# Recognizing an Acidic Loop: A Nanobody Against an SRPBCC Protein

An exposed acidic loop is a demanding thing to recognize. Its carboxylates and backbone groups are well served by water, and a binder must replace the hydrogen bonds it displaces. Such a loop, bordered by charged and nonpolar side chains, formed the site on this target, an SRPBCC family protein from Micrococcaceae.

Target sequence: MHRRVEVHGAVSPEVAWTRYERFDAWPGWAPHIRRVEADGEVIHPGARGTVHGPAGLRVPFRIDSVDPARCTWSWTVWVPGSRLILFHDLAAEGTGTRAGVDLDGPAALVAPYAPFTRWPLRRLVRPAGD

Starting nanobody: QVQLVESGGGMVQPGGSLRLSCAASGFTFSNYGMAWVRRAPGKGPEWVSTIRAVEGTTYYADSVKGRFTISRDNAKNTLYLQMNSLKPEDTALYYCARGRGITGYRGLEGLDYWGQGTQVTVSS

Here is the predicted structure of the unmutated complex.
């Protein structure tokens, strides 16, 4: 199953990109992520790690692609017996940013997760302190 | 193939200065924190200093704070350690090491690749 989600927010693409590329920034815009263990301090192709969520949930991942010039990146996350592939993009929209994500994987994962992603994406592109 | 090659060691009198360099290859240097570690004769490894990839934040062991300065040049894939006011107790083999991730900025935890080291000897 493939789904796309888009949101718009007031921060510039450069600000939103910084929030994506720094692993230690992820809990700040994605509150369902409590902490990240990862190779290196910034996203890069081949970096592996683990997202730690609520209730002790641990989600292994691999960064697949990173293109800072186009503001795109992708990663694979693993759940028991399956995986989800996420493709992220940012584009300038007015004085702010459109943030998009494409989800690819089993319908049992993608269908319920896709609408949930609006919440962290809105936080990704909102001004600090909001 | 991650490679870390240290240079710039030598003999120096107490109160002298040295600058160590570490040439990094086989990985994207700008994505990783880097550290200096030393091993004195007959002792285990001692963490000396760390510099983050993000914002270039620096950390120092109390024994070297104010005398040593860690820095990096991401364009040259090079880590540096400026050592001033050297003491006999600074005599050691100095290693360049890569930080695996965003944890363990103080100490040996999280250092995944190490160079072969460069000898620093401080004696009269």

All structures and binding effects here were computed, and would need confirming by experiment. Residues are numbered sequentially along each chain, not by an antibody convention.

In the starting model, the binder's three loops converged on target E41. In CDR1, N31 bonded to its backbone, while Y32 lay against target D39, G40 and H44. In CDR2, R52 formed salt bridges with target D24 and E41, the backbones of A53 and V54 bonded to E41, and E55 paired with target R22. In CDR3, R100 bonded to target G40, and I102 rested on target F23, D24 and E41. Each variant was made from, and compared with, the best design so far, called the template.

## R100→K + Y105→F

R100→K + Y105→F made for a better predicted binder. Lysine kept arginine's main-chain hydrogen bond with target G40, and phenylalanine, like tyrosine, only grazed target E41. The backbone of binder G33 gained a hydrogen bond to E41, possibly through a small settling of the loops. Both mutations entered the template.

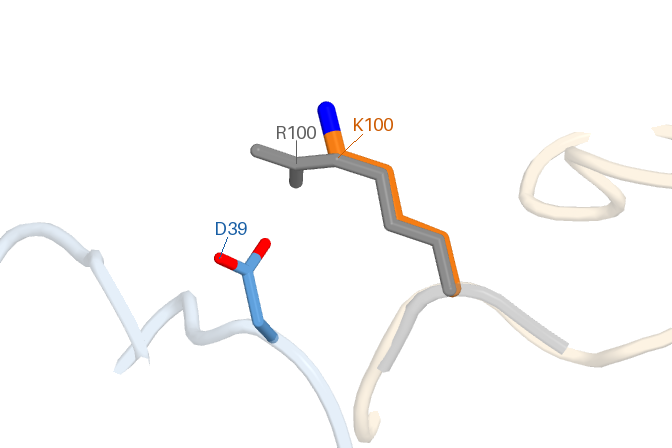
R100→K near target D39, with the old side chain gray, the new one orange and the target blue. Only one of the repeated predictions is pictured each time, with dashes for its possible hydrogen bonds; the text counts only contacts that most of the models share.

## V54→Y

Put simply, V54→Y was predicted to make the binder stick far less tightly. Valine had leaned on target R22 while its backbone bonded to target E41. With tyrosine, no reliable binding arrangement emerged, perhaps because the ring was too large. The template kept valine.

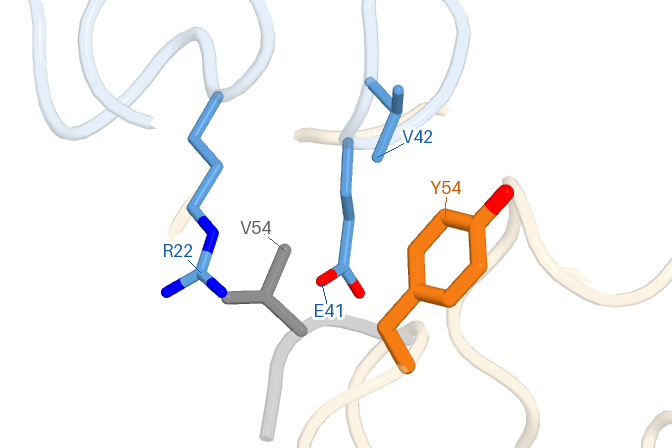
V54→Y, overlaid on the template's pose, with target R22, E41 and V42.

## T103→S + G107→S

The computed outcome of T103→S + G107→S was an improvement. Neither CDR3 position touched the target consistently before or after, so the contacts did not explain the gain. Both serines were carried forward.

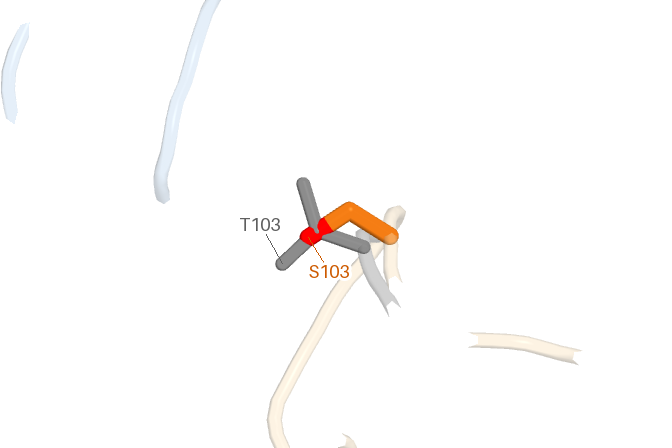
T103→S, with no target residue close enough to draw.

## G56→N

With G56→N, affinity was expected to increase. This CDR2 position also lacked lasting target contact with either residue. Replacing a flexible glycine may have steadied the neighboring binding residues, though that was conjecture. Asparagine joined the template.

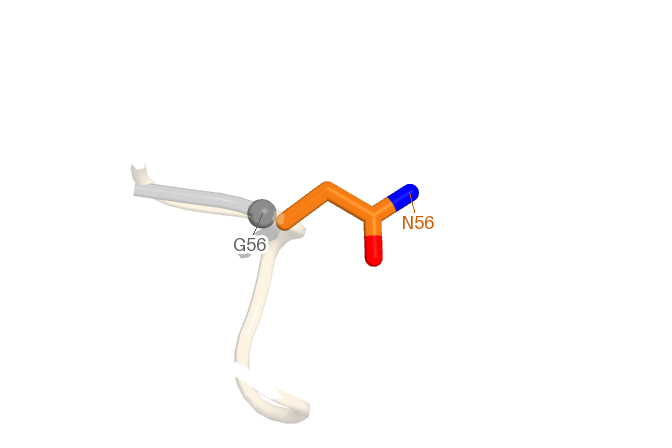
G56→N, with no target residue within drawing range.

## R52→Q + G101→Q

Modelled binding after R52→Q + G101→Q moved sharply downward. Arginine had bridged target D24 and E41, and glycine had skimmed target A38, G40 and E41. The variant could not be placed with confidence and was dropped. Losing the positive charge between two carboxylates was a plausible cause, but so was crowding at binder position 101.

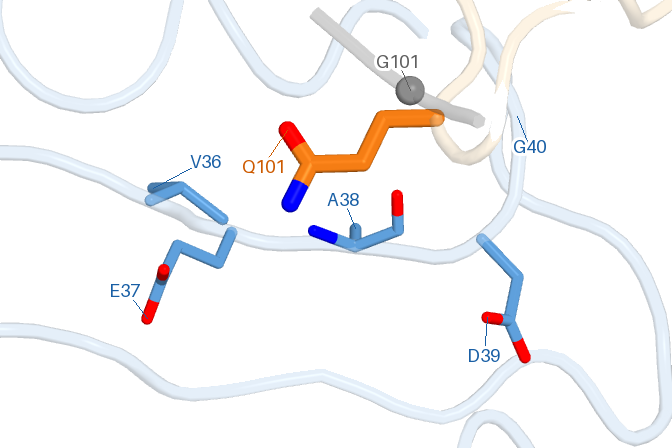
G101→Q, overlaid on the template's pose, beside target V36 through G40.

## G33→A + G101→I

In a word, the prediction for G33→A + G101→I was worse, and by a wide margin. Alanine touched target E41 but lacked glycine's backbone bond to it. Isoleucine reached target F23, G40 and E41 and made a main-chain bond with target A38, while binder K100 gained a salt bridge to target D39.

In exchange, binder V54 and K100 lost their backbone bonds to the target, and binder I102 left target F23. The new contacts apparently could not repay those they displaced, and the template stood.

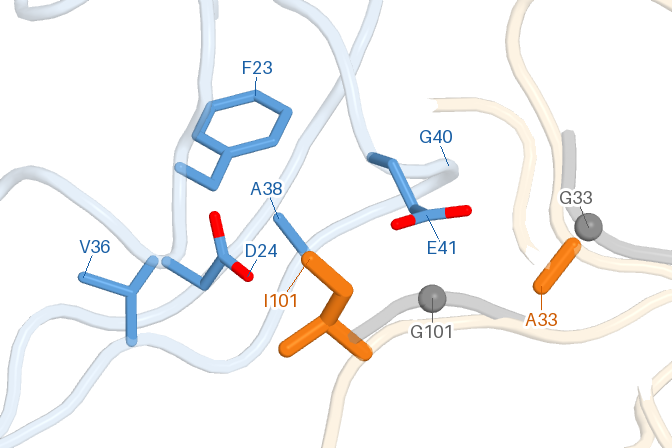
G33→A + G101→I among target F23, A38, G40 and E41.

## G33→S + I102→L

G33→S + I102→L made for a worse predicted binder. Serine merely brushed target E41, where glycine had formed a hydrogen bond. Leucine kept isoleucine's contacts with target F23, V36 and E41 but lost D24. Binder V54 also lost its bond to E41, and binder Y32 slipped off target D39. Either mutation could have shifted the fit, and neither was kept.

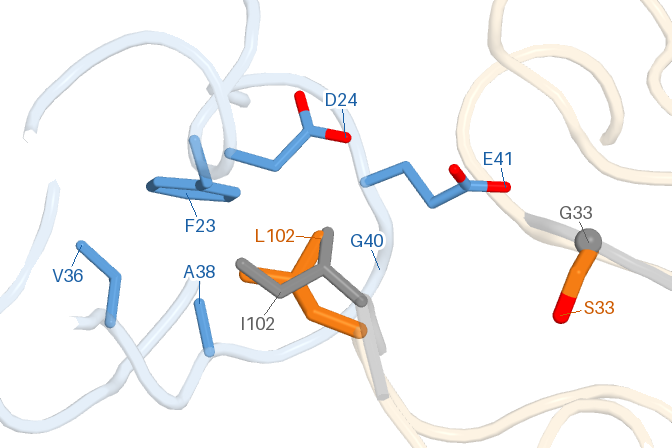
G33→S + I102→L with target F23, D24, V36 and E41.

## N31→D + V54→I

N31→D + V54→I was predicted to make the binder hold much less tightly. Asparagine had engaged target E41 and H44, and valine target R22 and E41, but the variant had no dependable bound structure. Aspartate may have been repelled by the acidic loop, or isoleucine may have crowded R22. The template was unchanged.

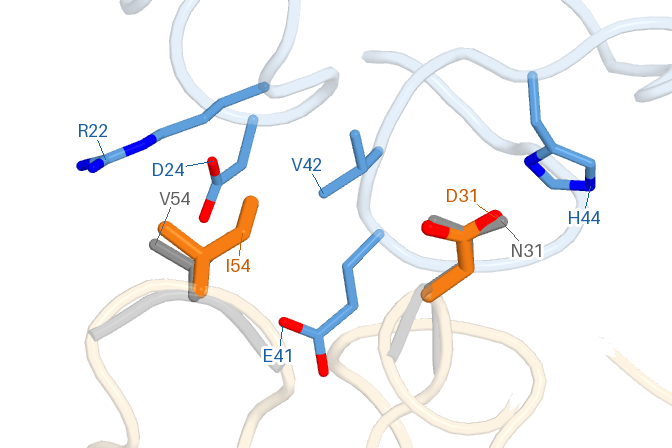
N31→D + V54→I, overlaid on the template's pose, near target R22, E41, V42 and H44.

## Y32→V

The computed outcome of Y32→V was a large loss. Tyrosine had spread across target D39, G40 and H44 and hydrogen-bonded to the histidine. Valine, short and without a hydroxyl, probably could fill neither role. No convincing complex emerged, and tyrosine stayed.

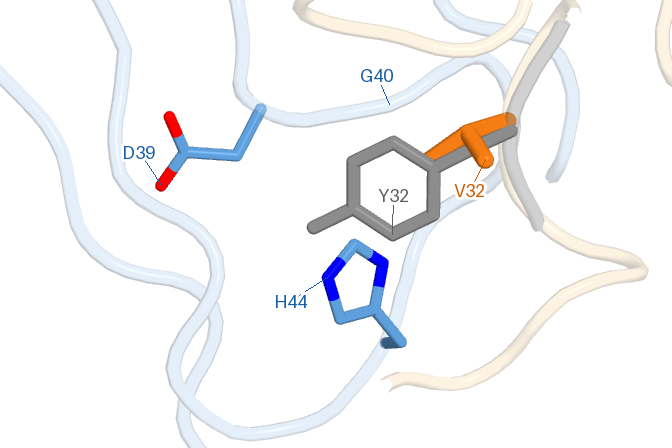
Y32→V, overlaid on the template's pose, facing target D39, G40 and H44.

## K100→R

With K100→R, affinity was expected to stay about where it was. Both residues made the same main-chain bond with target G40, an interaction that uses neither side chain. Lysine remained in the template. This reversal suggested that Y105→F had supplied the first variant's gain, although the background had since changed.

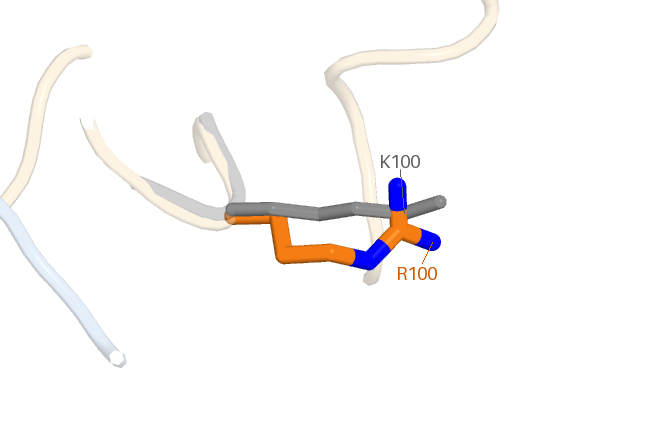
K100→R, with no target residue near enough to show.

## Y32→R

Per the model, binding after Y32→R moved steeply downward. Tyrosine's contacts with target D39, G40 and H44 gave way to an uncertain placement. A positive charge might seem suited to D39, but the flat aromatic ring apparently mattered more. The mutation was discarded.

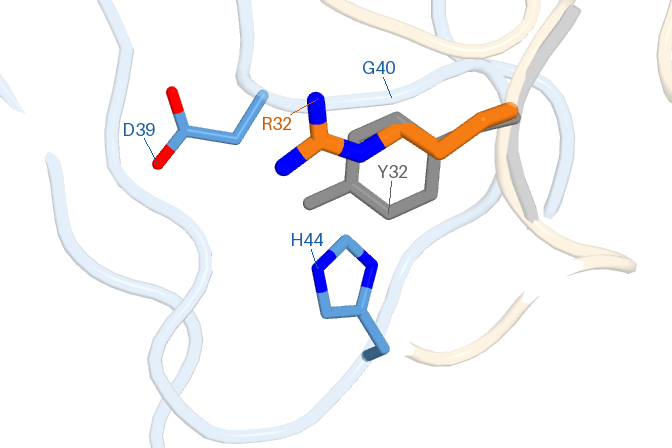
Y32→R, overlaid on the template's pose, with target D39, G40 and H44.

## G33→L + V54→A

The predicted verdict on G33→L + V54→A was much worse. Both original residues had offered backbone bonds to target E41, and the variant found no well-defined position on the target. Leucine may have obstructed the glutamate's approach, while alanine offered less surface to target R22. Neither was retained.

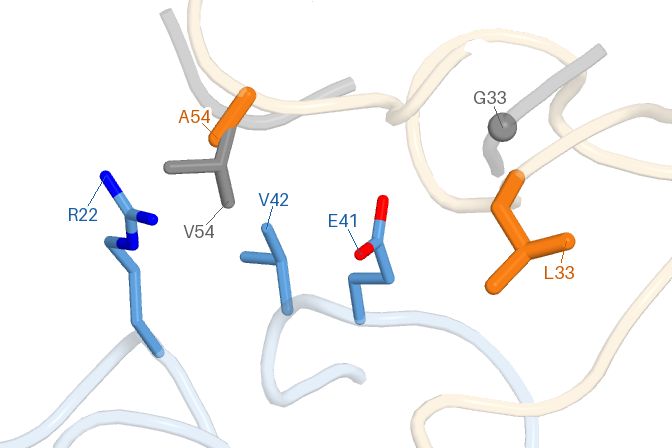
G33→L + V54→A near target R22, E41 and V42.

## N31→L + F105→R

N31→L + F105→R made for a far worse binder in the model. Leucine preserved the main-chain bond with target E41 and the contact with H44, and also reached target V42. However, binder Y32 lost both its hydrogen bond and its packing with H44, and arginine gave up phenylalanine's light touch on E41. Disturbing Y32 may have been the main cost, but the two mutations could not be separated. The template stood.

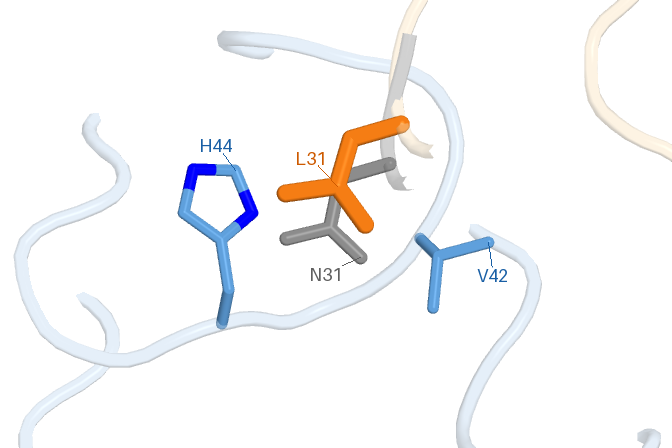
N31→L beside target V42 and H44.

## Y32→F + G33→A

Put simply, Y32→F + G33→A greatly loosened the predicted grip. Phenylalanine still met target G40 and H44, but lost D39 and had no hydroxyl to bond to the histidine. The backbone bonds from binder positions 33 and 54 to target E41 disappeared, as in the earlier variants with alanine or serine at 33. Binder N31 also parted from H44. The pair was set aside.

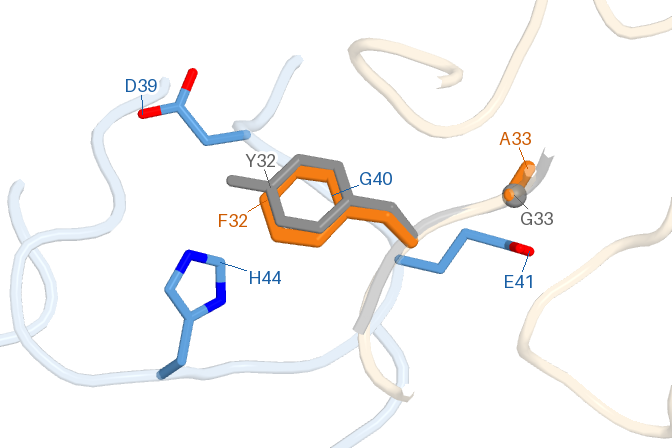
Y32→F + G33→A with target D39, G40, E41 and H44.

## N31→T

The outcome of N31→T for modelled engagement was an improvement. Threonine kept asparagine's main-chain bond with target E41 and its contact with target H44. It added a main-chain bond and packing with target V42, plus a hydrogen bond to H44. Its branched side chain favors an extended backbone and carries a hydroxyl, which probably suited both the loop's edge and the histidine. It entered the template.

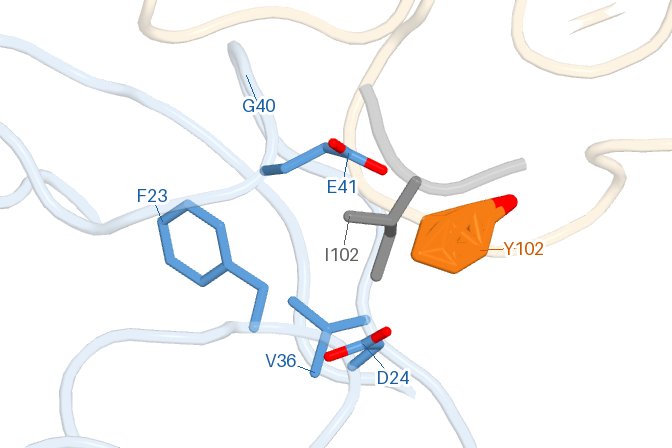
I102→Y among target F23, D24, V36, G40 and E41.

That figure belonged to a variant tested just before N31→T, on the template that still carried N31.

## A53→L + I102→Y

With A53→L + I102→Y, affinity was expected to decrease greatly. Alanine had nestled against target E41 and bonded to it through the backbone, while isoleucine had covered target F23, D24, V36 and E41. The variant gave no trustworthy complex, perhaps because one or both larger side chains overfilled the space. Neither was carried forward, so N31→T was made on the unchanged template.

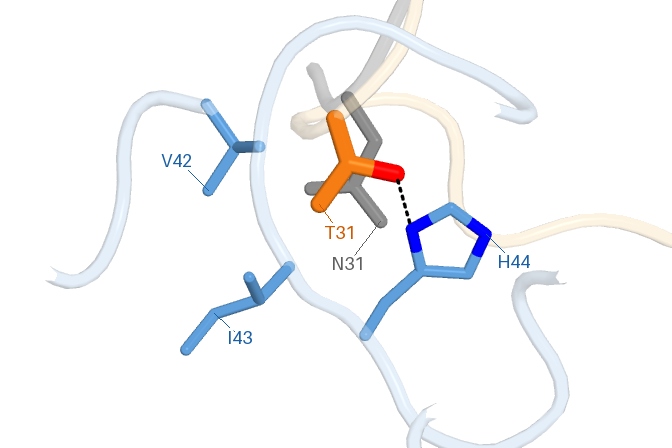
N31→T beside target V42, I43 and H44.

## T31→N + S107→G

Relative to the template carrying T31, computed binding after T31→N + S107→G moved far downward. Asparagine retained the bond with target E41 and the contact with H44, but surrendered the V42 interactions and the hydrogen bond to H44. Binder position 107 had no stable target contact either way, so any contribution from it was probably indirect. Both reversions were rejected.

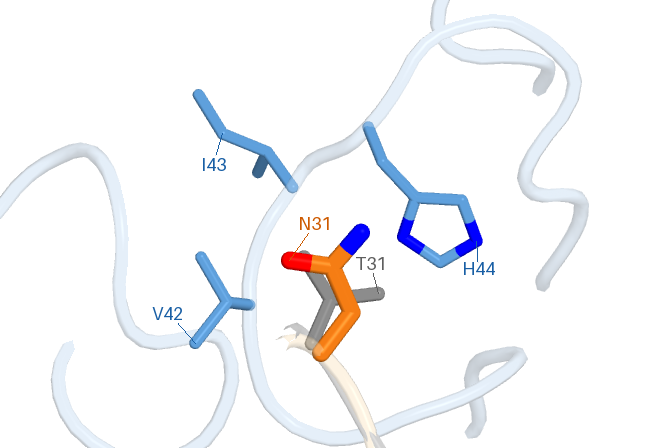
T31→N beside target V42, I43 and H44.

## T31→N + G101→P

Summed up briefly, the prediction for T31→N + G101→P was far worse. No reliable arrangement replaced threonine's bonds to target E41, V42 and H44, or glycine's glancing approach to the loop. Besides the loss of threonine, proline may have bent CDR3 unfavorably. The template was retained.

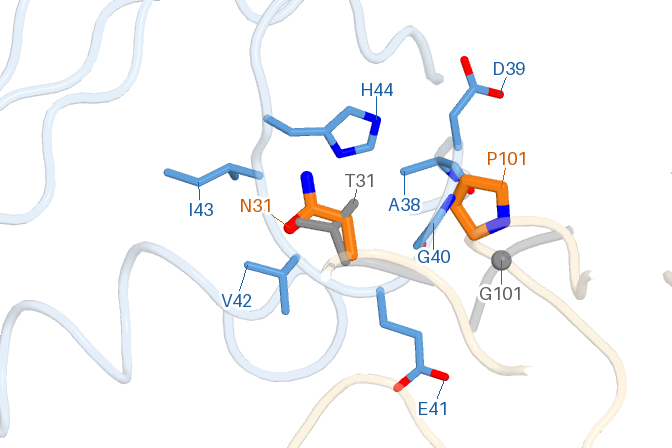
T31→N + G101→P, overlaid on the template's pose, along target A38 through H44.

## The resulting design

The best design carried N31→T + G56→N + R100→K + T103→S + Y105→F + G107→S. It was predicted to bind far better than the start, with a confidently modelled interface.

Final sequence: QVQLVESGGGMVQPGGSLRLSCAASGFTFSTYGMAWVRRAPGKGPEWVSTIRAVENTTYYADSVKGRFTISRDNAKNTLYLQMNSLKPEDTALYYCARGKGISGFRSLEGLDYWGQGTQVTVSS

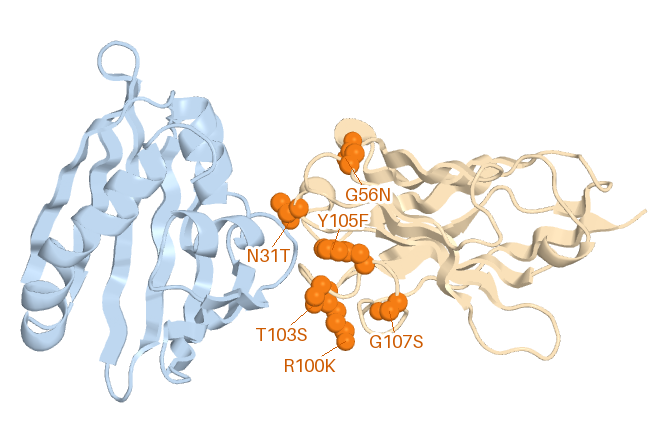
The final complex, with the target pale blue, the binder pale orange and the side chains that differ from the start as orange spheres.

The predictions favored a binder that surrounded target E41 with backbone hydrogen bonds from positions 31, 33, 53 and 54. In CDR1, that meant threonine at 31 for target V42 and H44, tyrosine at 32 for its ring and hydroxyl, and glycine at 33. In CDR2, compact A53 and V54 sat between R52, which paired with target D24 and E41, and the never-varied E55, which paired with target R22. In CDR3, lysine or arginine served at 100, followed by glycine at 101, isoleucine at 102 against target F23 and V36, and phenylalanine at 105 against E41. Away from the contacts, small polar residues were favored at binder position 56 and, as a pair, at 103 and 107.

The predictions disfavored replacing binder Y32 or placing tyrosine at 54. They also disfavored every variant that enlarged G33, A53 or G101, altered I102 or neutralized R52, although those mutations came only in pairs. Added bulk or charge was best avoided wherever it threatened the hydrogen bonds to the target's loop.